# Side-chain substitutions in a minibinder against a Streptomyces carbohydrate-binding module

A leucine on a surface loop is the landmark of this site, with a second leucine, a tryptophan, a methionine and several arginines around it. The target is a Streptomyces protein containing a glycosyl hydrolase family 98 putative carbohydrate-binding module, and the binder is a helical miniprotein of 68 residues. All structures and outcomes here are computed, and none has been checked by experiment.

Target sequence: MGIRDSPVPEPTPTPTPTPPPKPPPPADYQLNRLEYDLLDRDGKKDEPTVRIGESSWMWQREQVRIDGKTYSHGITVNSLSRVTIDLNRACTAYDALAGVDQLTLGNRSVRFSVLGDGAQLWESPMVRRNQPPVPVHVPLNGVETLQLVVQPRGPMGAAALADWANSEITCR

Starting binder: MDPEEEQRIIDELHKLFDDYAALSEKEKKEKLKEFKKRVKELKKKYGKYPLLQIIFIQAKIAIEIEEQ

Predicted starting complex, target first:
């Protein structure tokens, strides 16, 4: 019973790990914040992820500009592009504003489309620079794989920049 | 970068590409070297700014299409 020693069972000084945060119940996933499926092909994913091997390059941005107006987030892609997203949970909708980015050089036209599990769910008219974006709302009930496709007018379309602005996936 | 200066550079690039696109095919062949030189000068001066990197990548692609 050393007078200099405290009699302890003190709690372990090592911080007890907190439980992992619970997954949020319903969630909105902004496309500019999605992660890519880099190294975990067999892992259990529970959030939408970008399939790197099946996706064109995209710029994940905190602001995009279309027709002189600024939108609070989005992705920018080339005018010939595909972005493939594994949803990995029950999702109910994809929402965006589809338009030609203000940085586009030349007056090119593009068409946006949304596919679910390989089937086309939505398609825009032709969209040009200096036009307002087209509202996108696509139900996703039962969809496992979402694809966002942009195609230029004609086989050798210009290097236009296309935006999926304010783009979000709503999941249950 | 100052947002107004950024917009002026973007506007200059739009004008440069729009003016080039309006040329006849003969004039495009004659002026392609000068056009590429001007784009390269702008990229050298402004190519490190993140927003402008996007437009210069697009500019490279557009020139490659024009060349073949």
């Amino acid at each position: 019973m050393g007078i200099r020693d405290s009699p302890v069972p003190e709690p372990t000084p090592t911080p007890t790990p907190t439980p992992p945060p619970k997954p949020p119940p319903p969630a909105d996933y902004q496309l500019n914040r999605l992660e890519y499926d880099l190294l975990d092909r067999d892992g259990k994913k529970d959030e939408p992820t970008v399939r790197i091997g099946e996706s064109s390059w995209m710029w994940q941005r905190e602001q995009v500009r279309i027709d002189g107006k600024t939108y609070s987030h989005g992705i920018t892609v080339n005018s010939l592009s595909r972005v493939t997203i594994d949803l990995n949970r029950a999702c109910t909708a994809y929402d965006a504003l589809a338009g030609v980015d203000q940085l586009t050089l030349g007056n090119r036209s593009v068409r946006f489309s949304v596919l679910g599990d390989g089937a086309q769910l939505w398609e825009s008219p032709m969209v040009r620079r200096n036009q307002p974006p087209v509202p996108v709302h696509v139900p996703l009930n039962g969809v496992e794989t979402l694809q966002l496709v942009v195609q230029p007018r004609g086989p050798m379309g210009a290097a236009a920049l296309a935006d999926w602005a304010n783009s979000e996936i709503t999941c249950r | 970068m100052d947002p107004e200066e950024e917009q002026r550079i973007i506007d200059e690039l739009h004008k440069l590409f729009d003016d080039y696109a309006a040329l006849s095919e003969k004039e495009k062949k004659e002026k392609l070297k000068e056009f590429k030189k001007r784009v390269k000068e702008l990229k050298k001066k402004y190519g490190k700014y993140p927003l402008l990197q996007i437009i210069f990548i697009q500019a490279k692609i557009a020139i490659e299409i024009e060349e073949q």

The binder starts out touching the target through helices 1 and 3. Each variant is built on the current lead, the best design so far, and compared with it.

## p.Ala21Glu

Binder Ala21, in helix 1, has no steady contact with the target. What p.Ala21Glu does to predicted binding is strengthen it greatly, and this variant becomes the current lead. Glu21 forms a salt bridge with target Arg108. The likely explanation is that the longer, acidic side chain pairs with a positive charge that alanine leaves unused.

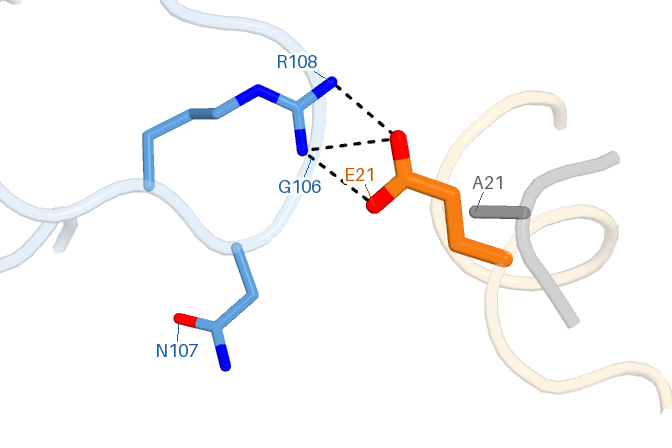
p.Ala21Glu, with the old side chain in gray, the new one in orange, and target Gly106, Asn107 and Arg108 in blue. Each close-up shows one of several predicted models, with close polar atoms joined by dashes; the description keeps to bonds found in a majority of the models.

## p.Ile65His

Binder Ile65, in helix 3, rests against target Met156. With p.Ile65His, predicted affinity worsens, so the lead stands. Histidine still touches Met156, but its polar ring may be a poorer neighbour for that greasy side chain.

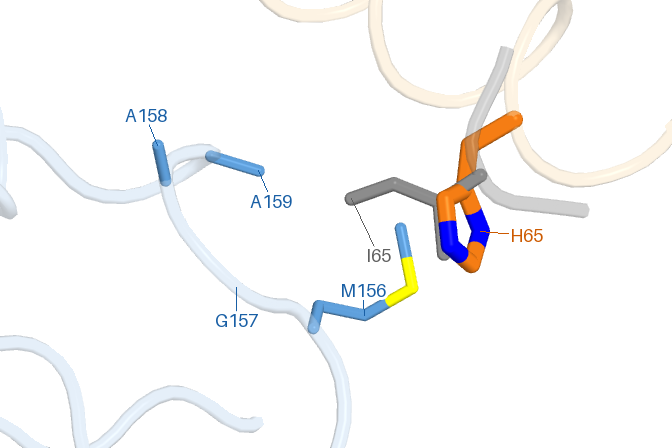
p.Ile65His beside target Met156, Gly157, Ala158 and Ala159.

## p.Ile57Ser

Binder Ile57, in helix 3, touches target Trp59 in the starting model but has no consistent partner in the current lead. The computed binding call for p.Ile57Ser is a gain, and the substitution is carried forward.

Ser57 sits against target Trp59. Binder Ile54 picks up target Arg61 and Leu103, and binder Gln58 adds a hydrogen bond to the backbone of target Ala159. A smaller residue probably lets the helix settle, so its neighbours fit better.

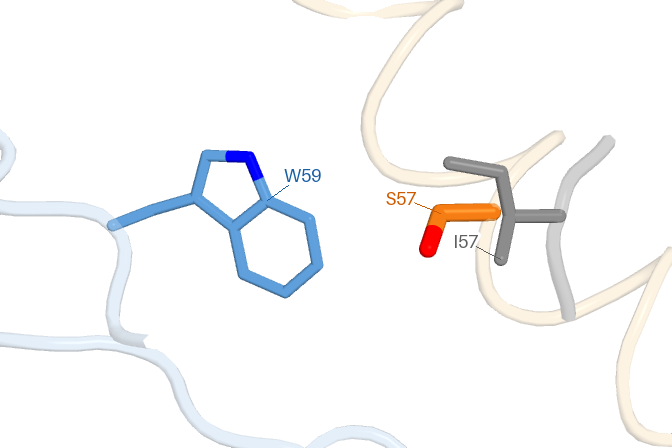
p.Ile57Ser next to target Trp59.

## p.His14Asn, p.Phe17Gly and p.Gln58Arg

Binder His14, Phe17 and Gln58 all touch target Leu105. His14 also hydrogen-bonds to the target backbone at Gln102 and Thr104, and Gln58 does so at Leu105 and Ala159. For modelled binding, the combination is very harmful, and it is dropped.

Asn14 keeps the Gln102 bond but not the Thr104 bond, and Gly17 hardly reaches the loop. Arg58 bonds to target Asn78 and Ala159 but leaves Leu105. Uncovering that leucine is a plausible cause, though the blame cannot be divided among the three.

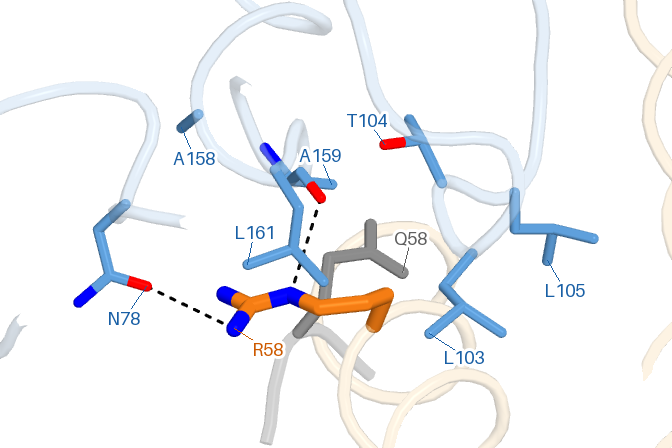
p.Gln58Arg among target residues including Asn78, Leu105, Ala159 and Leu161.

## p.Ala62Leu

Binder Ala62, in helix 3, only grazes target Arg108, Met156 and Ala159. Swapping it for leucine leaves predicted binding about as it is, and the lead keeps alanine. Leu62 reaches target Leu105 and Ala159, while binder Glu66 loses target Met156, so gains and losses may cancel.

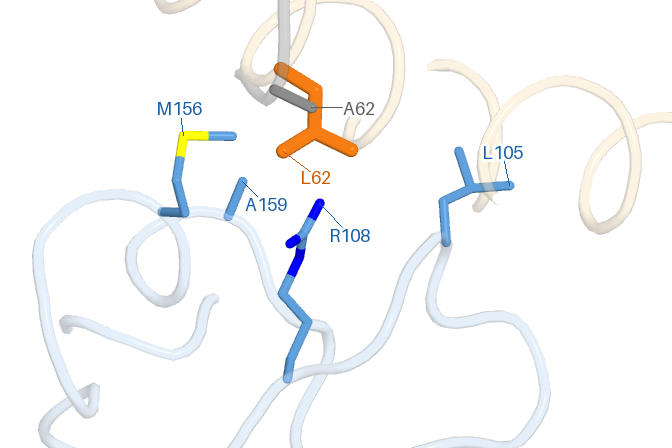
p.Ala62Leu with target Leu105, Arg108, Met156 and Ala159.

## p.Ile55Tyr, p.Ala59Ile and p.Ile65Phe

Along binder helix 3, Ile55 lies on target Leu103 and Leu105, Ala59 brushes Leu105, and Ile65 meets target Met156 and Ala158. With all three enlarged, expected affinity worsens, and the lead is unchanged.

Tyr55 keeps both leucines, Ile59 reaches Leu105, and Phe65 moves to target Pro155. In binder helix 1, however, Ile10 loses Leu103 and His14 loses its backbone hydrogen bonds. The combined bulk may push that helix out of position.

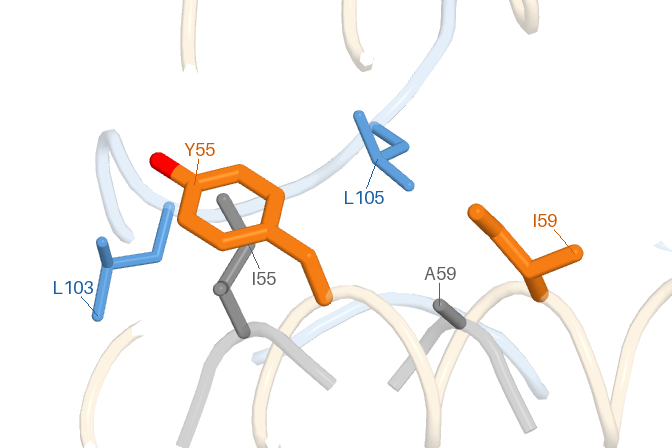
p.Ile55Tyr and p.Ala59Ile beside target Leu103 and Leu105.

## p.Ala62Tyr

Here tyrosine replaces binder Ala62, which sits at the edge of contact with target Arg108, Met156 and Ala159. The predicted binding call is a loss, so alanine stays. Tyr62 leans on Arg108, while binder His14, Ser57 and Gln58 lose contact with target Leu105, Trp59 and Ala160, respectively. In this background, fitting the ring seems to disturb packing elsewhere.

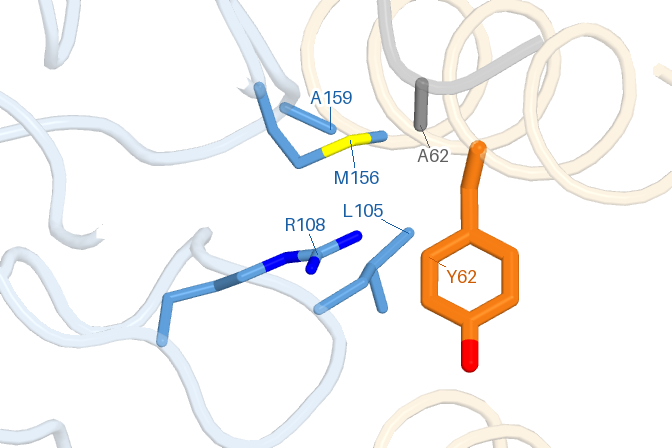
p.Ala62Tyr with target Leu105, Arg108, Met156 and Ala159.

## p.Phe17Lys, p.Gln58Glu and p.Ala59Phe

These binder positions surround target Leu105: Phe17 presses on it, Gln58 bonds to its backbone, and Ala59 just reaches it. For predicted binding, the set is severely harmful, and it is not kept.

The binder shifts on the target. Lys17 lands near the like charge of target Arg129, Glu58 makes none of glutamine's backbone bonds, and Phe59 contacts Leu105. Charge repulsion and the loss of glutamine's hydrogen-bond donor are both reasonable suspects, but neither is isolated here.

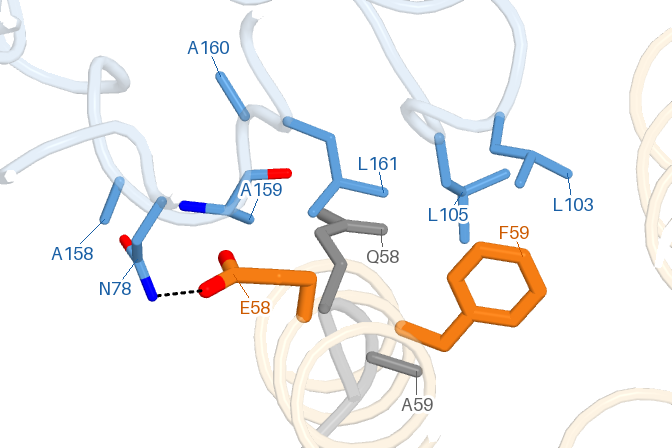
p.Gln58Glu and p.Ala59Phe near target Asn78, Leu103, Leu105, Ala159 and Leu161.

## p.Gln58Trp

Binder Gln58 nestles among target Leu105, Ala159, Ala160 and Leu161, hydrogen-bonding to the backbone of the first two. Tryptophan here weakens modelled binding sharply, so glutamine stays.

Trp58 touches Ala159 and Leu161 but makes neither bond, and binder Ile10 and Ile54 come off target Leu103. A slim amide can link two stretches of target backbone, which a bulky indole apparently cannot do in this space.

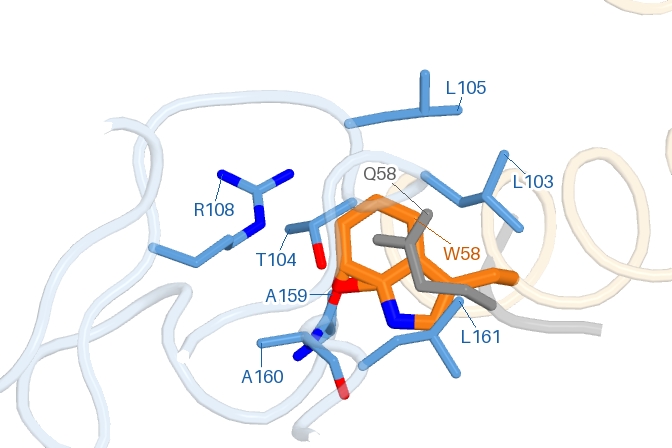
p.Gln58Trp amid target Leu103 to Leu105, Arg108 and Ala159 to Leu161.

## p.Ala59Arg

Binder Ala59 makes only glancing contact with target Leu105. With p.Ala59Arg, computed affinity worsens greatly, and the lead holds. Arg59 finds no salt bridge and merely skims target Leu105 and Ala159, while binder Gln58 loses its hold on target Ala159 and Ala160. A long, charged side chain is probably hard to accommodate beside this hydrophobic patch.

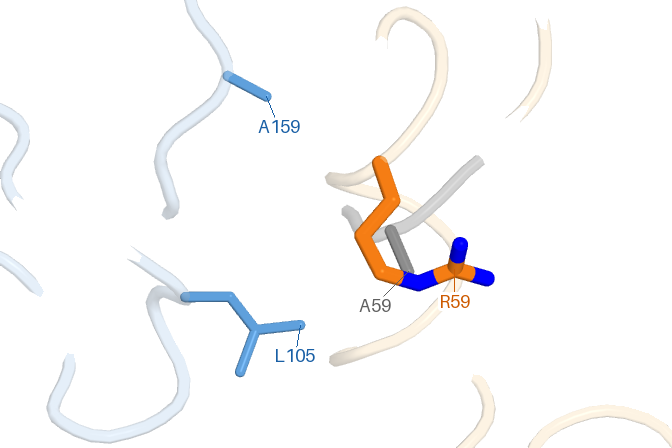
p.Ala59Arg beside target Leu105 and Ala159.

## p.Phe17Ile

Binder Phe17 lays its ring against target Leu105. The modelled binding call for p.Phe17Ile is a large loss, and phenylalanine is retained.

Ile17 still touches Leu105, but binder Ile54 loses target Arg61 and Leu103, and binder Ser57 loses target Trp59. Being hydrophobic does not seem sufficient here. The ring's reach and flat shape may help set how both helices sit.

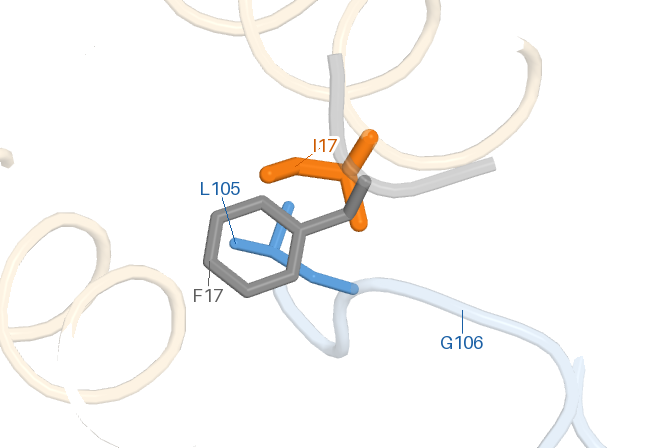
p.Phe17Ile next to target Leu105 and Gly106.

## p.Leu13Val

Binder Leu13, in helix 1, scarcely contacts target Leu105. For predicted binding, p.Leu13Val is harmful, and it is set aside. Val13 is just as marginal, and binder Gln58 trades a backbone bond at target Ala159 for one at Leu103. These contacts do not explain the result, though valine's lower helix propensity could contribute.

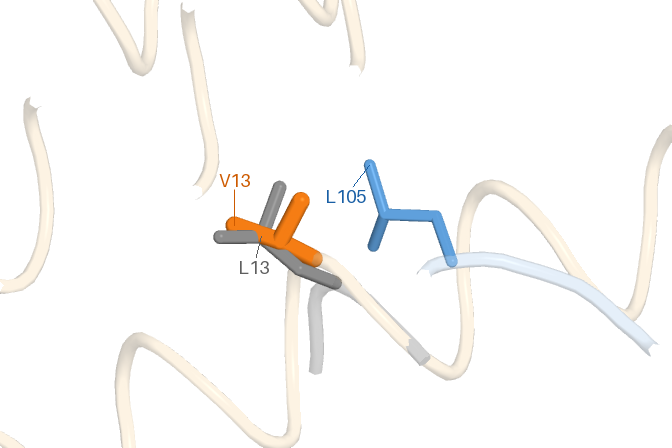
p.Leu13Val near target Leu105.

## p.His14Phe, p.Ile54Met and p.Ala62Tyr

Binder His14 bonds to the target backbone at Gln102 and Thr104, Ile54 sits among target Trp59, Arg61, Leu103 and Leu161, and Ala62 makes only faint contacts. Together, the substitutions leave expected binding roughly as it is, and the lead does not change.

Phe14 covers target Leu103 and Leu105, Met54 exchanges Leu103 for target Thr76, and Tyr62 meets target Met156 and Ala159. The salt bridge from binder Asp18 to target Arg129 disappears. New packing may offset the lost polar contacts, and the cost of Tyr62 alone is not apparent in this company.

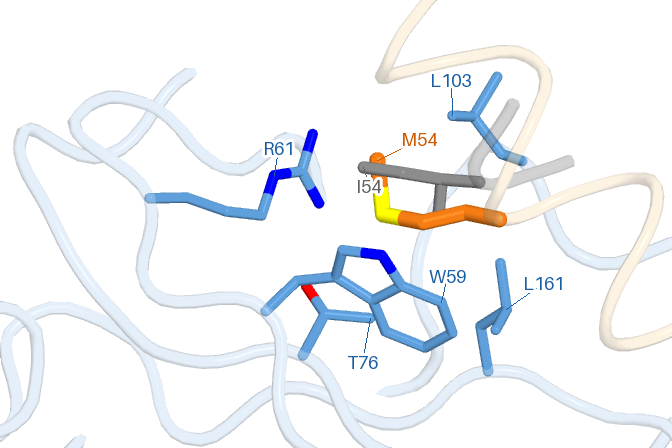
p.Ile54Met with target Trp59, Arg61, Thr76, Leu103 and Leu161.

## p.Ile65Ser

In the current lead, binder Ile65 contacts target Met156 and Ala158. With p.Ile65Ser, predicted affinity is about maintained, and the lead keeps isoleucine. Ser65 hardly reaches Met156, which suggests that this packing is dispensable. Histidine's earlier penalty may therefore reflect an awkward ring more than a missing isoleucine.

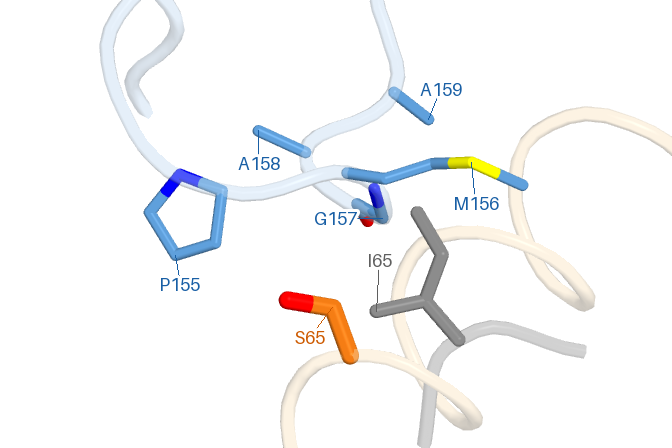
p.Ile65Ser alongside target Pro155 to Ala159.

## p.Phe17Leu, p.Gln58Leu and p.Ile65Gln

Binder Phe17 covers target Leu105, Gln58 links the target backbone at Leu105 and Ala159, and Ile65 touches target Met156 and Ala158. The computed binding call for the trio is a heavy loss, and the lead stands.

The binder cannot be placed with confidence, so there are no new contacts to interpret. The single substitutions at binder positions 17 and 58 make those sites the likelier causes.

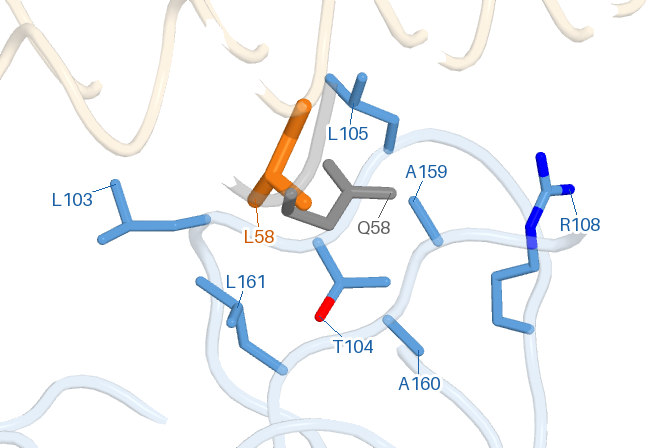
p.Gln58Leu with target Leu103 to Leu105, Arg108 and Ala159 to Leu161.

## p.Ala59Phe, p.Ala62Tyr and p.Glu66Leu

On binder helix 3, Ala59 grazes target Leu105, Ala62 grazes target Arg108, Met156 and Ala159, and Glu66 rests on Met156. For predicted binding, this combination is beneficial, and it becomes the current lead.

Phe59 lies against Leu105, while Tyr62 and Leu66 both meet Met156. Binder Ser57 gains a hydrogen bond to target Asn78, and binder Gln58 gains one to the backbone of target Leu103. Losses include the bond from binder His14 to target Gln102 and the salt bridge from binder Asp18 to target Arg129.

A more continuous hydrophobic face probably outweighs those losses. No single substitution can take the credit: Tyr62 alone is unfavorable, and it then contacts Arg108 instead of Met156.

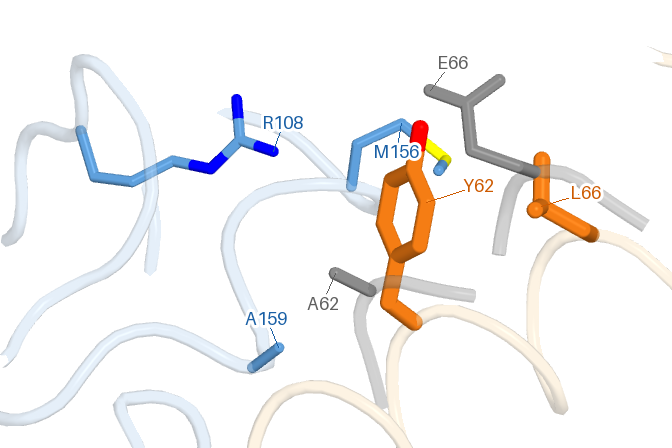
p.Ala62Tyr and p.Glu66Leu beside target Arg108, Met156 and Ala159.

## The best design

The top-ranked design carries p.Ala21Glu, p.Ile57Ser, p.Ala59Phe, p.Ala62Tyr and p.Glu66Leu. Its predicted binding is far better than that of the start, and its interface is modelled with confidence.

Final binder: MDPEEEQRIIDELHKLFDDYEALSEKEKKEKLKEFKKRVKELKKKYGKYPLLQIIFSQFKIYIEILEQ

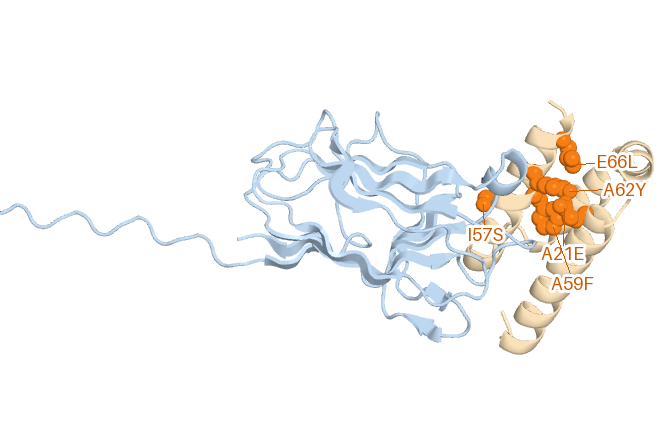
The whole final complex, with the target in pale blue, the binder in pale orange, and side chains that differ from the start as orange spheres.

## What this target wants from a binder

The predictions favor a hydrophobic cradle around target Leu103 and Leu105, supplied by binder Ile10, Phe17, Leu51, Ile55 and Phe59, with His14 alongside. Binder Ile54 extends the packing to target Trp59, Arg61 and Leu161. The clearest preferences are a phenyl ring at binder position 17, a glutamine at 58 to hydrogen-bond to the target backbone, and an acidic side chain at 21 facing target Arg108.

They also favor a small residue such as serine at binder position 57, and aromatic or aliphatic side chains introduced together at 59, 62 and 66 to span target Leu105 and Met156. Binder position 65 accepts isoleucine or serine more readily than histidine.

On the binder, the predictions argue against replacing Phe17 or Gln58, placing arginine at 59, or shortening Leu13 to valine. Extra bulk on helix 3 is best judged in combination, since the same side chain can appear in both better and worse variants depending on its neighbours.